# A nanobody against an Actinomyces DNA-binding domain

The starting design is a nanobody that sits on its target almost entirely through one loop, CDR3. The target is an excisionase-family DNA-binding domain protein from Actinomyces. Every structure here is a model, and each verdict on whether binding rises, falls or holds comes from computation, not experiment.

Target sequence: MSKSKTGPGAYSVAVSVKTFARSVELSENTVYNLIASGDIAAIRLGRAVRIPISEYARLGFATPTFGEADAR

Starting nanobody: QVQLQESGGGLVQAGGSLRLSCAASGRTFSLNIMGWFRQAPGKEREFVTAISWSSGNTNYADSVKGRFTISRDNAKNTAYLQMNSLKPEDTAVYYCAGSRYRLKRLIKLYDYWGQGTQVTVSS

Predicted structure:
């Protein structure tokens, strides 16, 4: 019996600052400072801040795959 | 404290090749990335290439892809930059740099710097 499922986050185009910071081993404060200085691109929706997944590759980091294992 | 020492710079004719070395010493266990930046007269220092120390994953600026190759020798704590098909626009001071972080292209995240080595490509 085979399962064909699309995992959560497989089509996400942006991640939270928390997720990005954990992925690259920076503090959230450092990531916010780098956003403020223009070194990291971000999308702002009111108080919500998202970082496009394309920023991983632009900044020289492998783009993570998102799924239940990656969320840990 | 990490110290970085470049070697291998010099004068070379266009189309030629040159190999740079960067030896790291001190508390090298803290390095995750070693890379190269360059600064031409009147220009800002720019990213050239970097390598993840543990995985060997590399990243190259578009202007050097296919011509430059970064490699490492973990036993010697040394990174190498093989520069082939050199062009006059490659003329610059080349800086070895080291980072404890995982983002290769952000100059602000490089804490350790060599003194630089001049590369001059004549036509």
């Amino acid at each position: 019996m085979s399962k064909s499922k699309t995992g959560p986050g497989a089509y996400s185009v942006a991640v939270s600052v928390k997720t990005f910071a954990r992925s690259v081993e920076l503090s959230e404060n450092t990531v916010y400072n780098l956003i403020a200085s223009g070194d990291i691109a971000a999308i702002r929706l009111g108080r919500a801040v998202r970082i496009p997944i394309s920023e991983y590759a632009r900044l020289g980091f492998a783009t993570p795959t998102f799924g239940e294992a990656d969320a840990r | 404290q990490v110290q970085l020492q470049e070697s291998g710079g010099g004068l070379v004719q266009a189309g030629g090749s040159l190999r740079l070395s960067c030896a790291a010493s001190g508390r090298t266990f803290s390095l995750n990335i070693m890379g190269w930046f360059r600064q031409a007269p009147g220009k800002e220092r720019e990213f050239v290439t970097a390598i993840s120390w543990s995985s060997g994953n590399t990243n190259y600026a578009d202007s050097v892809k296919g011509r430059f190759t970064i490699s490492r020798d973990n036993a010697k704590n040394t990174a190498y930059l093989q520069m082939n098909s050199l062009k006059p626009e490659d003329t610059a001071v080349y800086y070895c740099a080291g980072s404890r972080y995982r983002l290769k292209r952000l100059i602000k995240l490089y804490d350790y710097w060599g003194q630089g080595t001049q590369v001059t490509v004549s036509s």

Numbering runs sequentially along each chain, not by an antibody scheme. The binder's Leu103 rests on a hydrophobic patch formed by the target's Phe20, Val24, Leu59 and Phe61, and its Lys104 and Arg105 hydrogen-bond, backbone to backbone, with target Leu59. On either side, binder Arg102 and Lys108 form salt bridges with target Glu25 and Asp39, respectively.

Each candidate is made from the best design so far, called the reference, and compared with it. Edits always refer to the binder.

## The hydrophobic contacts and their surroundings

The binder's Leu109, in CDR3, packs against target Leu26. How does L109H stack up against the reference on predicted binding? It falls far behind, and the model cannot place it reliably on the target. A polar, rigid ring may be a poor fit beside this leucine.

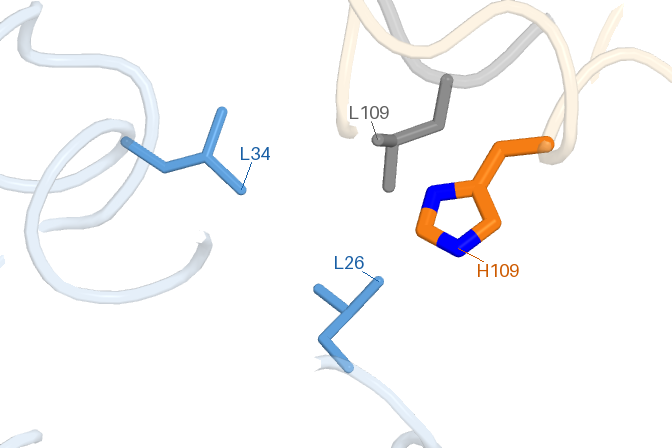
L109H beside target Leu26 and Leu34, with the old side chain in gray, the new one in orange and target residues in blue. Only one of the repeated predictions is pictured each time, with dashes for its possible hydrogen bonds; the text counts only contacts that most of the models share.

Imagine a binder that differs only by L103M, replacing the leucine that lies on target Phe20, Val24, Leu59 and Phe61. How would its predicted affinity compare? It is much lower, with no trustworthy bound structure. Methionine is also hydrophobic, so the patch probably needs leucine's compact, branched shape.

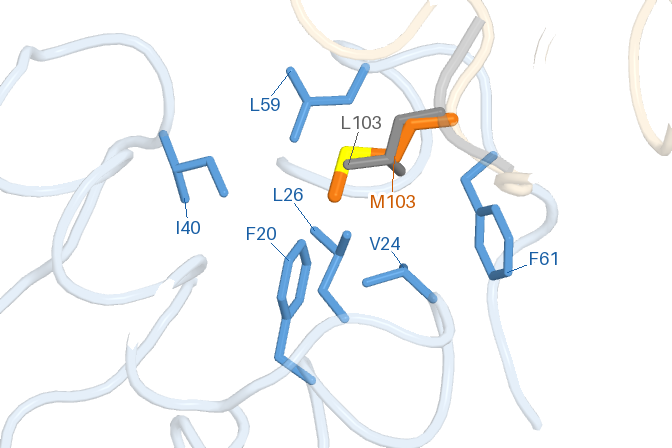
L103M among target Phe20, Val24, Leu26, Ile40, Leu59 and Phe61.

In CDR2, the binder's Asn59 only grazes target Ala57 and Gly60. With N59R, would the modelled binder hold on more firmly? No, less firmly. The arginine finds no lasting partner, and the contacts do not explain the drop.

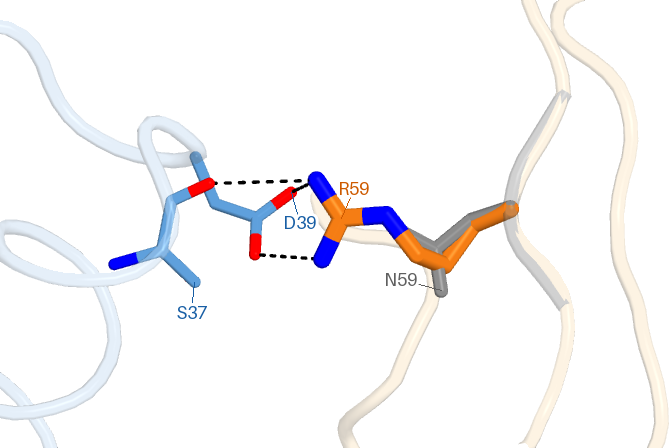
N59R with target Ser37 and Asp39, the old binder laid onto the new pose.

## Along the CDR3 loop

The binder's Lys104 pairs its backbone with target Leu59, and both packs on Gly60 and hydrogen-bonds to its backbone. True or false: with K104F, predicted binding is weaker than the reference's? False; it is just as good. Phenylalanine makes backbone bonds with target Leu59 and Gly60 and packs on Gly60 and Ala62. Main-chain pairing needs no particular side chain, and the added packing may offset the lost polar tip.

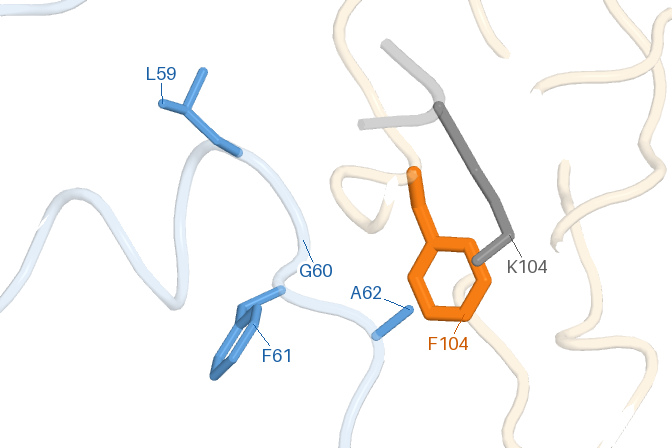
K104F alongside target Leu59, Gly60, Phe61 and Ala62.

L109F puts an aromatic ring in place of the binder leucine that touches target Leu26. Where does it stand on predicted binding? Far behind the reference, with no dependable pose. Since polar histidine and nonpolar phenylalanine both fare badly, ring bulk is a likelier problem than polarity.

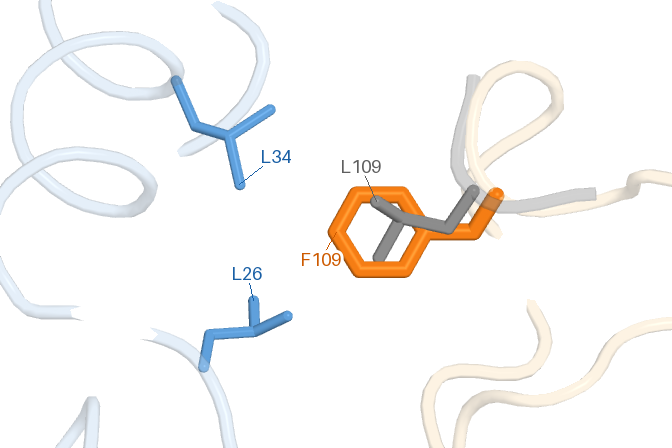
L109F next to target Leu26 and Leu34.

Now picture K104R, which changes the binder lysine lying along target Leu59 and Gly60 but keeps its charge. How does the computed affinity compare? It is higher, and this candidate becomes the reference.

Arg104 pairs its backbone with target Leu59 and Gly60, packs on Gly60 and Ala62, hydrogen-bonds to the backbones of Gly60 and Phe61, and forms a salt bridge with Asp70. Binder Arg102 also gains a backbone bond with target Ala62. Arginine seems to combine the packing that phenylalanine offers with a tip that donates several hydrogen bonds.

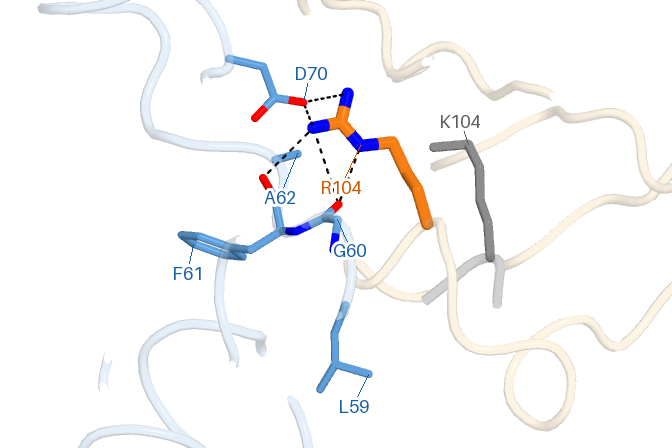
K104R with target Leu59, Gly60, Phe61, Ala62 and Asp70.

The binder's Arg100, in CDR3, has no stable contact with the target. Would reversing its charge with R100E tighten the predicted grip? No, the grip is far weaker, and no convincing complex emerges. Direct contacts cannot account for this. The arginine may support the loop's shape, or an added negative charge may be unwelcome on a loop that meets acidic target residues.

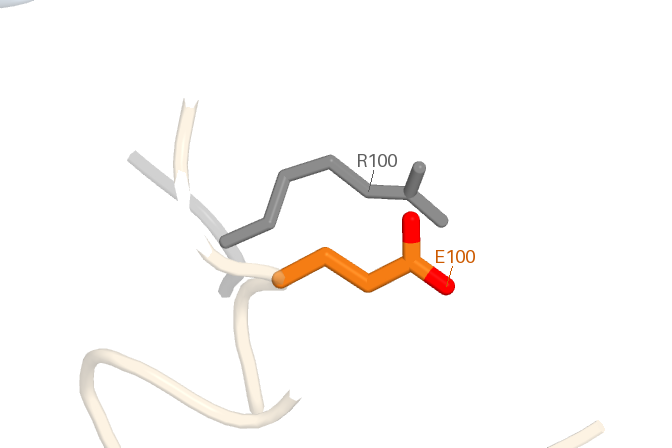
R100E laid onto the earlier design's pose, with no target residue close enough to be drawn.

N57S+L109T changes both a CDR2 asparagine that brushes target Asp70 and the CDR3 leucine on target Leu26. True or false: this pair is predicted to bind less well than the reference? False; it binds better in the model, and both edits are carried forward.

Ser57 makes no steady contact, and Thr109 only skims target Leu26 and Leu34. Binder Arg102 adds a hydrogen bond to the backbone of target Ala62, and Lys108 now packs on Leu34, while Leu103 loses its packing on Phe61. A smaller residue at 109 may let the loop settle, which fits the trouble with rings there, but neither edit can be credited alone.

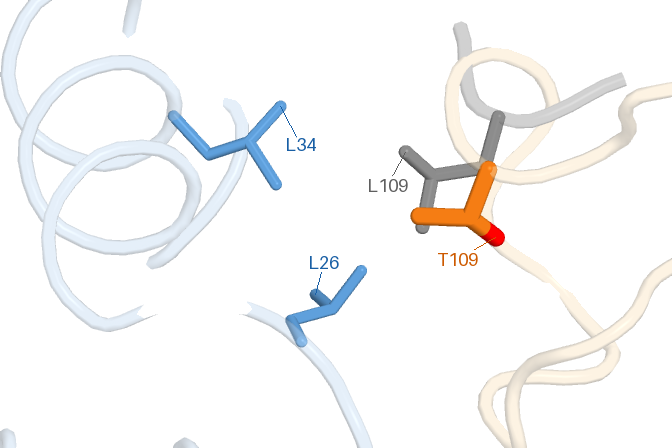
L109T near target Leu26 and Leu34.

The binder's Leu106 now packs on target Leu34, Asp39 and Leu59. How does L106F measure up on predicted binding? It trails the reference by a wide margin and cannot be positioned with confidence. The space between these target residues probably fits a leucine but not a broad, rigid ring.

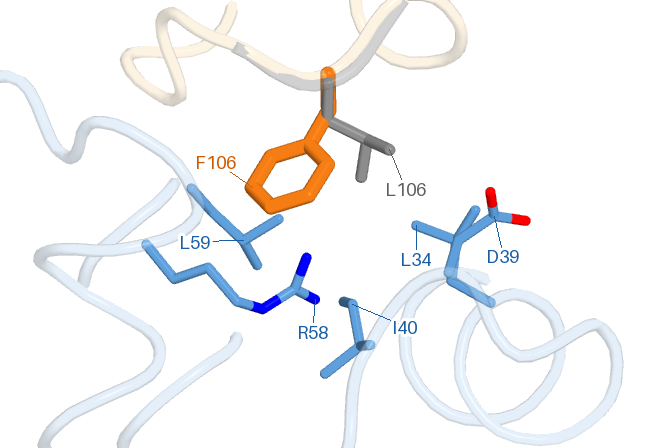
L106F laid onto the earlier design's pose, with target Leu34, Asp39, Ile40, Arg58 and Leu59.

## The Glu25 and Leu26 edge, and the outer loops

Suppose the only change is N32R, at a CDR1 asparagine that lightly touches target Glu25. What happens to the expected affinity? It stays roughly unchanged, so the edit is not kept.

Arg32 forms salt bridges with target Glu25 and Glu68, and binder Ser54 and Arg102 also pick up polar contacts with Glu68. But Arg32 packs against target Arg72, bringing like charges together. That repulsion, along with the cost of stripping water from charged groups, may cancel the gains.

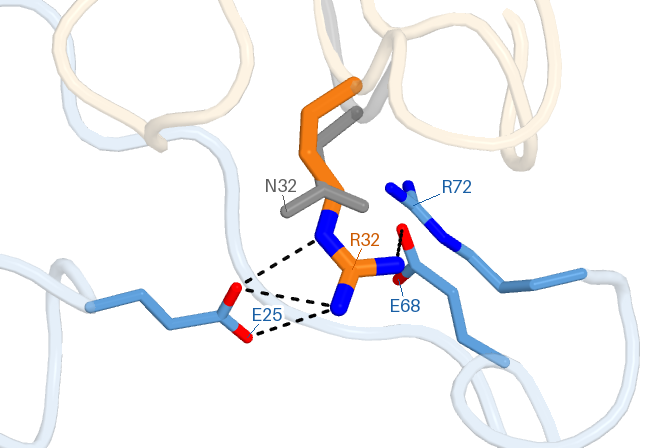
N32R with target Glu25, Glu68 and Arg72.

The binder's Ser54, in CDR2, just reaches target Thr65 and Asp70, and its Tyr101, in CDR3, packs on Glu25 and Leu26. With S54P+Y101F, would the modelled hold be firmer? No, it is much looser, and the model settles on no reliable pose. Proline could distort CDR2, or the loss of tyrosine's hydroxyl could matter; this candidate cannot separate the two.

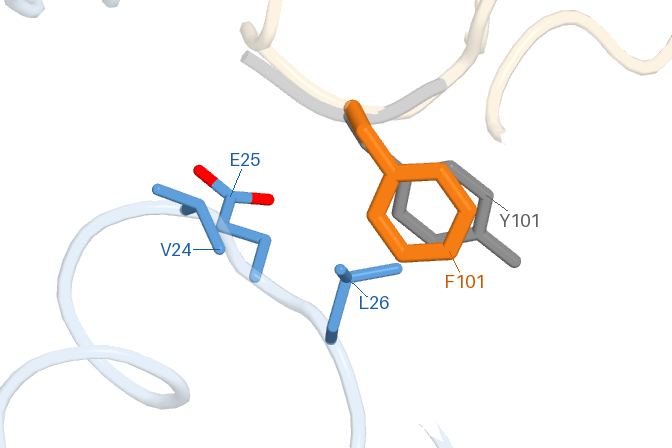
Y101F laid onto the earlier design's pose, with target Val24, Glu25 and Leu26.

Y101H alone replaces that same tyrosine against target Glu25 and Leu26. True or false: the binder is now predicted to fall short of the reference? False; its computed binding is better, making it the new reference.

His101 still packs on target Leu26 and hydrogen-bonds to the backbone of Glu25. Binder Asn32 gains its own hydrogen bond to Glu25. A smaller polar side chain appears to suit this edge, where an exposed backbone lies next to a leucine.

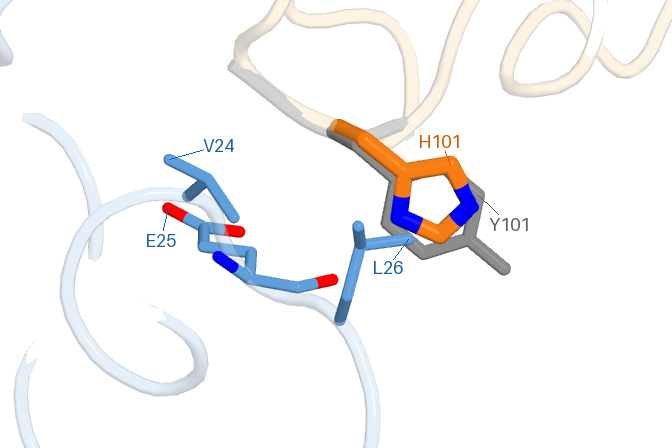
Y101H against target Val24, Glu25 and Leu26.

S54D+H101G alters the binder serine that now grazes target Thr65 and Glu68, and the histidine on Glu25 and Leu26. How does it stack up on predicted binding? It is far behind, with no credible bound arrangement. Glycine removes the side chain that meets Leu26 and may loosen the loop, while aspartate brings negative charge near Glu68. Either could be responsible.

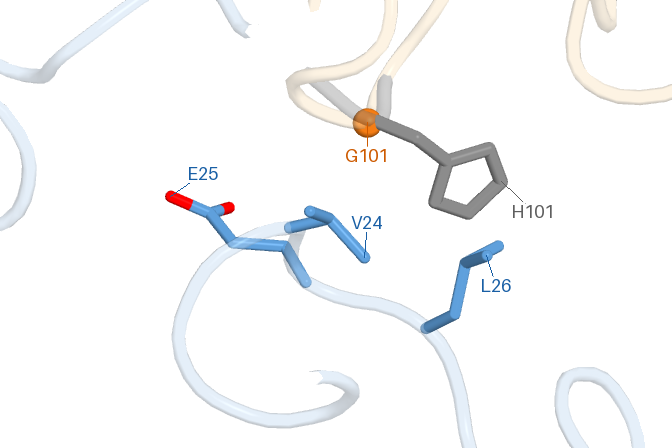
H101G laid onto the earlier design's pose, with target Val24, Glu25 and Leu26.

Imagine instead H101S by itself, shrinking the residue that bonds to target Glu25 and leans on Leu26. How would the predicted affinity compare? It is comparable, and histidine stays. Ser101 still packs on Leu26, although the bond to Glu25 is gone and binder Thr109 loses its own packing on Leu26. So neither the ring nor that hydrogen bond seems essential, and modest size may count for more.

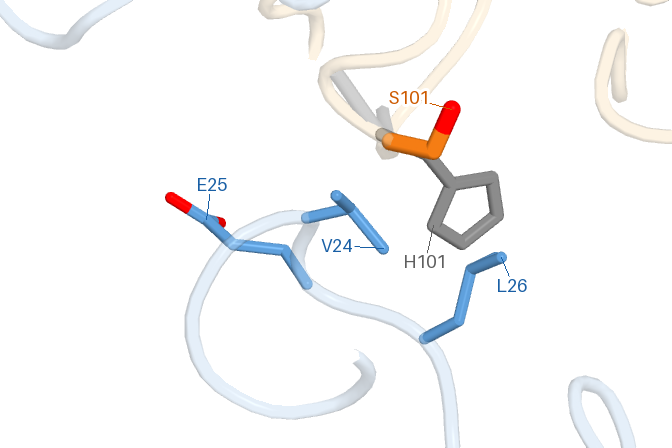
H101S with target Val24, Glu25 and Leu26.

The binder's Leu31, in CDR1, has no consistent target contact, and its Asn59 merely brushes target Gly60. Would L31S+N59T make the modelled binder hold on more firmly? No, about as firmly as before, so neither edit is kept. Neither new residue engages the target steadily, which suggests that these peripheral positions accept small, neutral side chains.

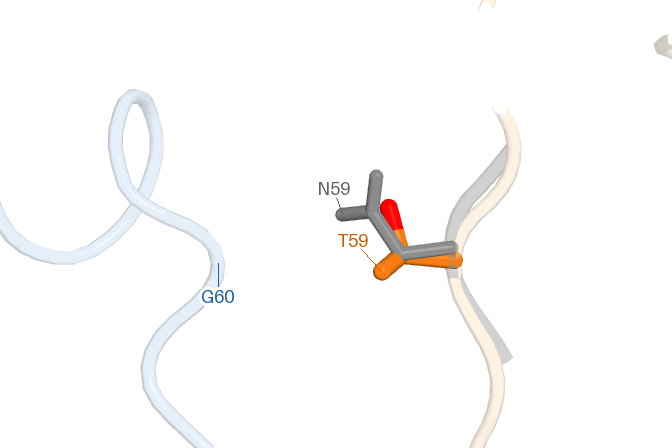
N59T near target Gly60.

## The charged contacts at Asp39 and Glu25

The binder's Arg105 pairs its backbone with target Leu59 and packs on Leu59 and Gly60. Its Lys108 packs on target Leu34 and Asp39 and forms a salt bridge with the latter. True or false: with R105A+K108R, the binder is expected to bind less well than the reference? True, and by a large margin.

Ala105 keeps its contacts with target Leu59 but no longer reaches Gly60. Arg108 keeps the salt bridge and adds a hydrogen bond to target Ser37, yet loses lysine's packing. Binder Ile33 and Arg102 stop packing on target Ala62, while Leu103 regains Phe61. The loop seems to sit differently, though the blame cannot be assigned to one edit.

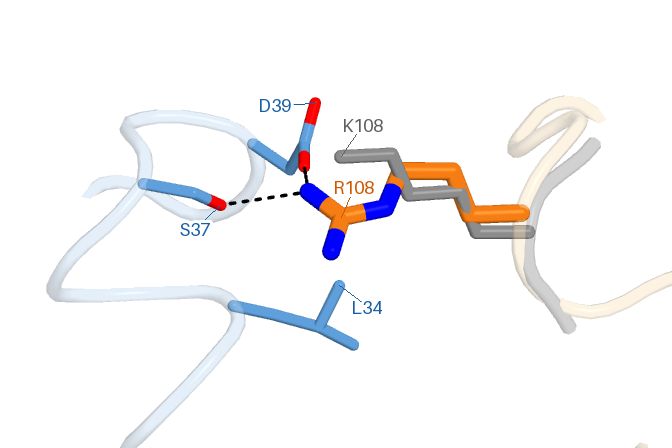
K108R with target Leu34, Ser37 and Asp39.

N32A+R102M changes two binder partners of target Glu25: Asn32 hydrogen-bonds to it, and Arg102 forms the salt bridge. Arg102 also packs on target Val24, Glu25, Phe61, Ala62 and Pro64, pairs its backbone with Val24 and Ala62, and makes a further hydrogen bond to Ala62's backbone. How does this candidate fare on predicted binding? It lands far behind the reference.

Met102 keeps the backbone pairing and most of the packing, but loses the salt bridge, the extra bond to Ala62 and the contact with Pro64. Ala32 has no steady contact, and binder Leu103 again reaches target Phe61. Leaving Glu25 without either partner is a plausible cause, although the two edits are not separated.

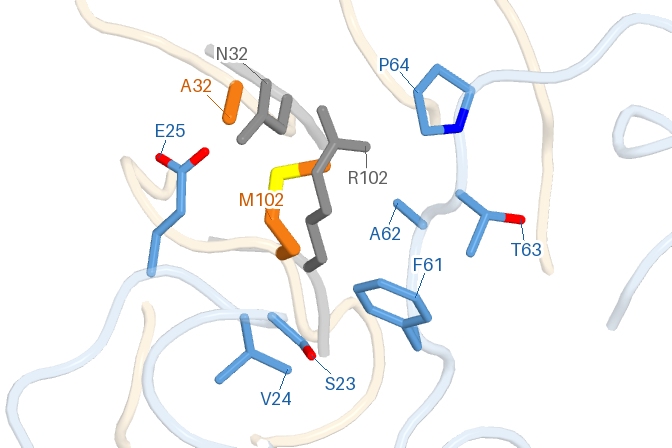
N32A+R102M with target Ser23, Val24, Glu25, Phe61, Ala62, Thr63 and Pro64.

Consider R102N alone, a short polar residue in place of the arginine that spans target Glu25 to Pro64. How would the computed affinity compare? It is much lower.

Asn102 hydrogen-bonds to the backbone of target Ser23, keeps the backbone bond with Ala62, and packs on Val24, Phe61 and Ala62. It loses Glu25, Pro64 and the backbone bond with Val24. The effects spread: binder Asn32 lets go of target Glu25, Ile33 leaves Ala62, and Leu103 trades Phe20 for Phe61. Taken with the methionine result, this suggests that the position needs both length and positive charge.

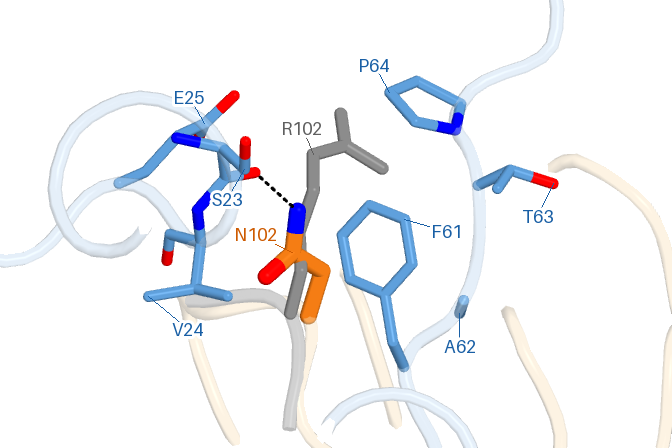
R102N with target Ser23, Val24, Glu25, Phe61, Ala62, Thr63 and Pro64.

L31M+R102N replaces that same arginine along with the binder's Leu31, which has no lasting target contact. Would this pair give a firmer predicted hold than the reference? No, a far weaker one. Met31 does not engage the target, and the contacts shift exactly as with R102N alone, so losing the arginine is the likely cause.

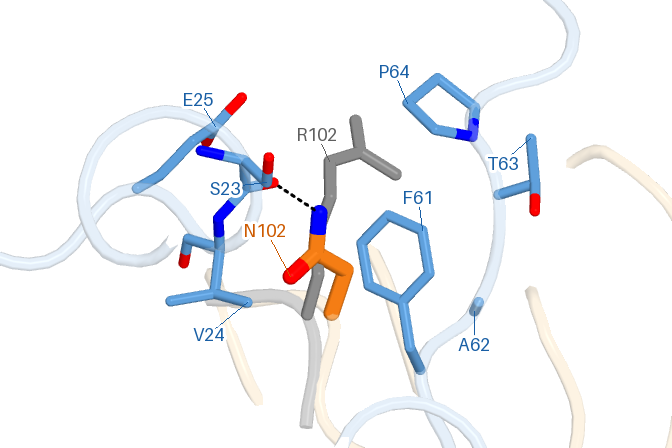
R102N from the L31M+R102N candidate, with target Ser23, Val24, Glu25, Phe61, Ala62, Thr63 and Pro64.

## The interface as a whole

The best design overall carries N57S+Y101H+K104R+L109T. It is predicted to bind far better than the starting nanobody, and its interface is modelled with confidence.

Final sequence: QVQLQESGGGLVQAGGSLRLSCAASGRTFSLNIMGWFRQAPGKEREFVTAISWSSGSTNYADSVKGRFTISRDNAKNTAYLQMNSLKPEDTAVYYCAGSRHRLRRLIKTYDYWGQGTQVTVSS

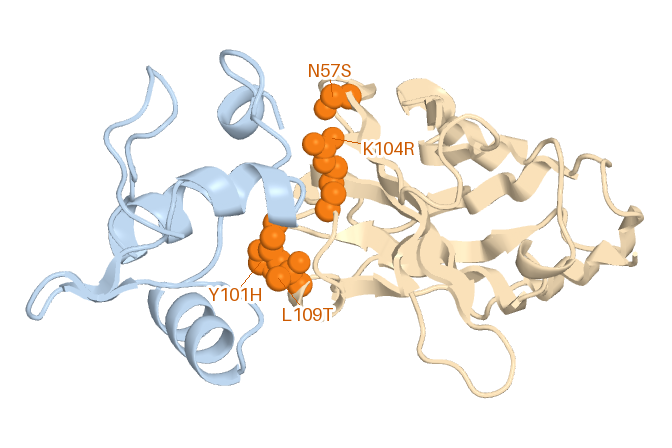
The whole final complex, with the target in pale blue, the binder in pale orange and the side chains that differ from the start as orange spheres.

The predictions favor a CDR3 that pairs its backbone with target Val24, Leu59, Gly60 and Ala62. Binder position 102 wants arginine, which bridges to target Glu25 while packing as far as Pro64. Arginine is also preferred at 104, where it can hydrogen-bond to the target's backbone. Leucine suits 103, on target Phe20, Val24 and Leu59, and 106, on target Leu34, Asp39 and Leu59.

Around target Leu26, the models favor modest polar side chains: histidine or serine at binder position 101, and threonine at 109, though the threonine is seen only together with Ser57. Binder Arg105 and Lys108 are best retained, since changing them together is costly, and Asn32 and Ile33 give support from CDR1.

The predictions argue against rings at binder positions 106 and 109, methionine at 103, glutamate at 100, arginine at 59 and an uncharged residue at 102. The paired changes at 54 and 101 also fare badly, with the cause unresolved. Extra salt bridges at the rim bring no computed gain in the one case where they also place a positive charge beside target Arg72.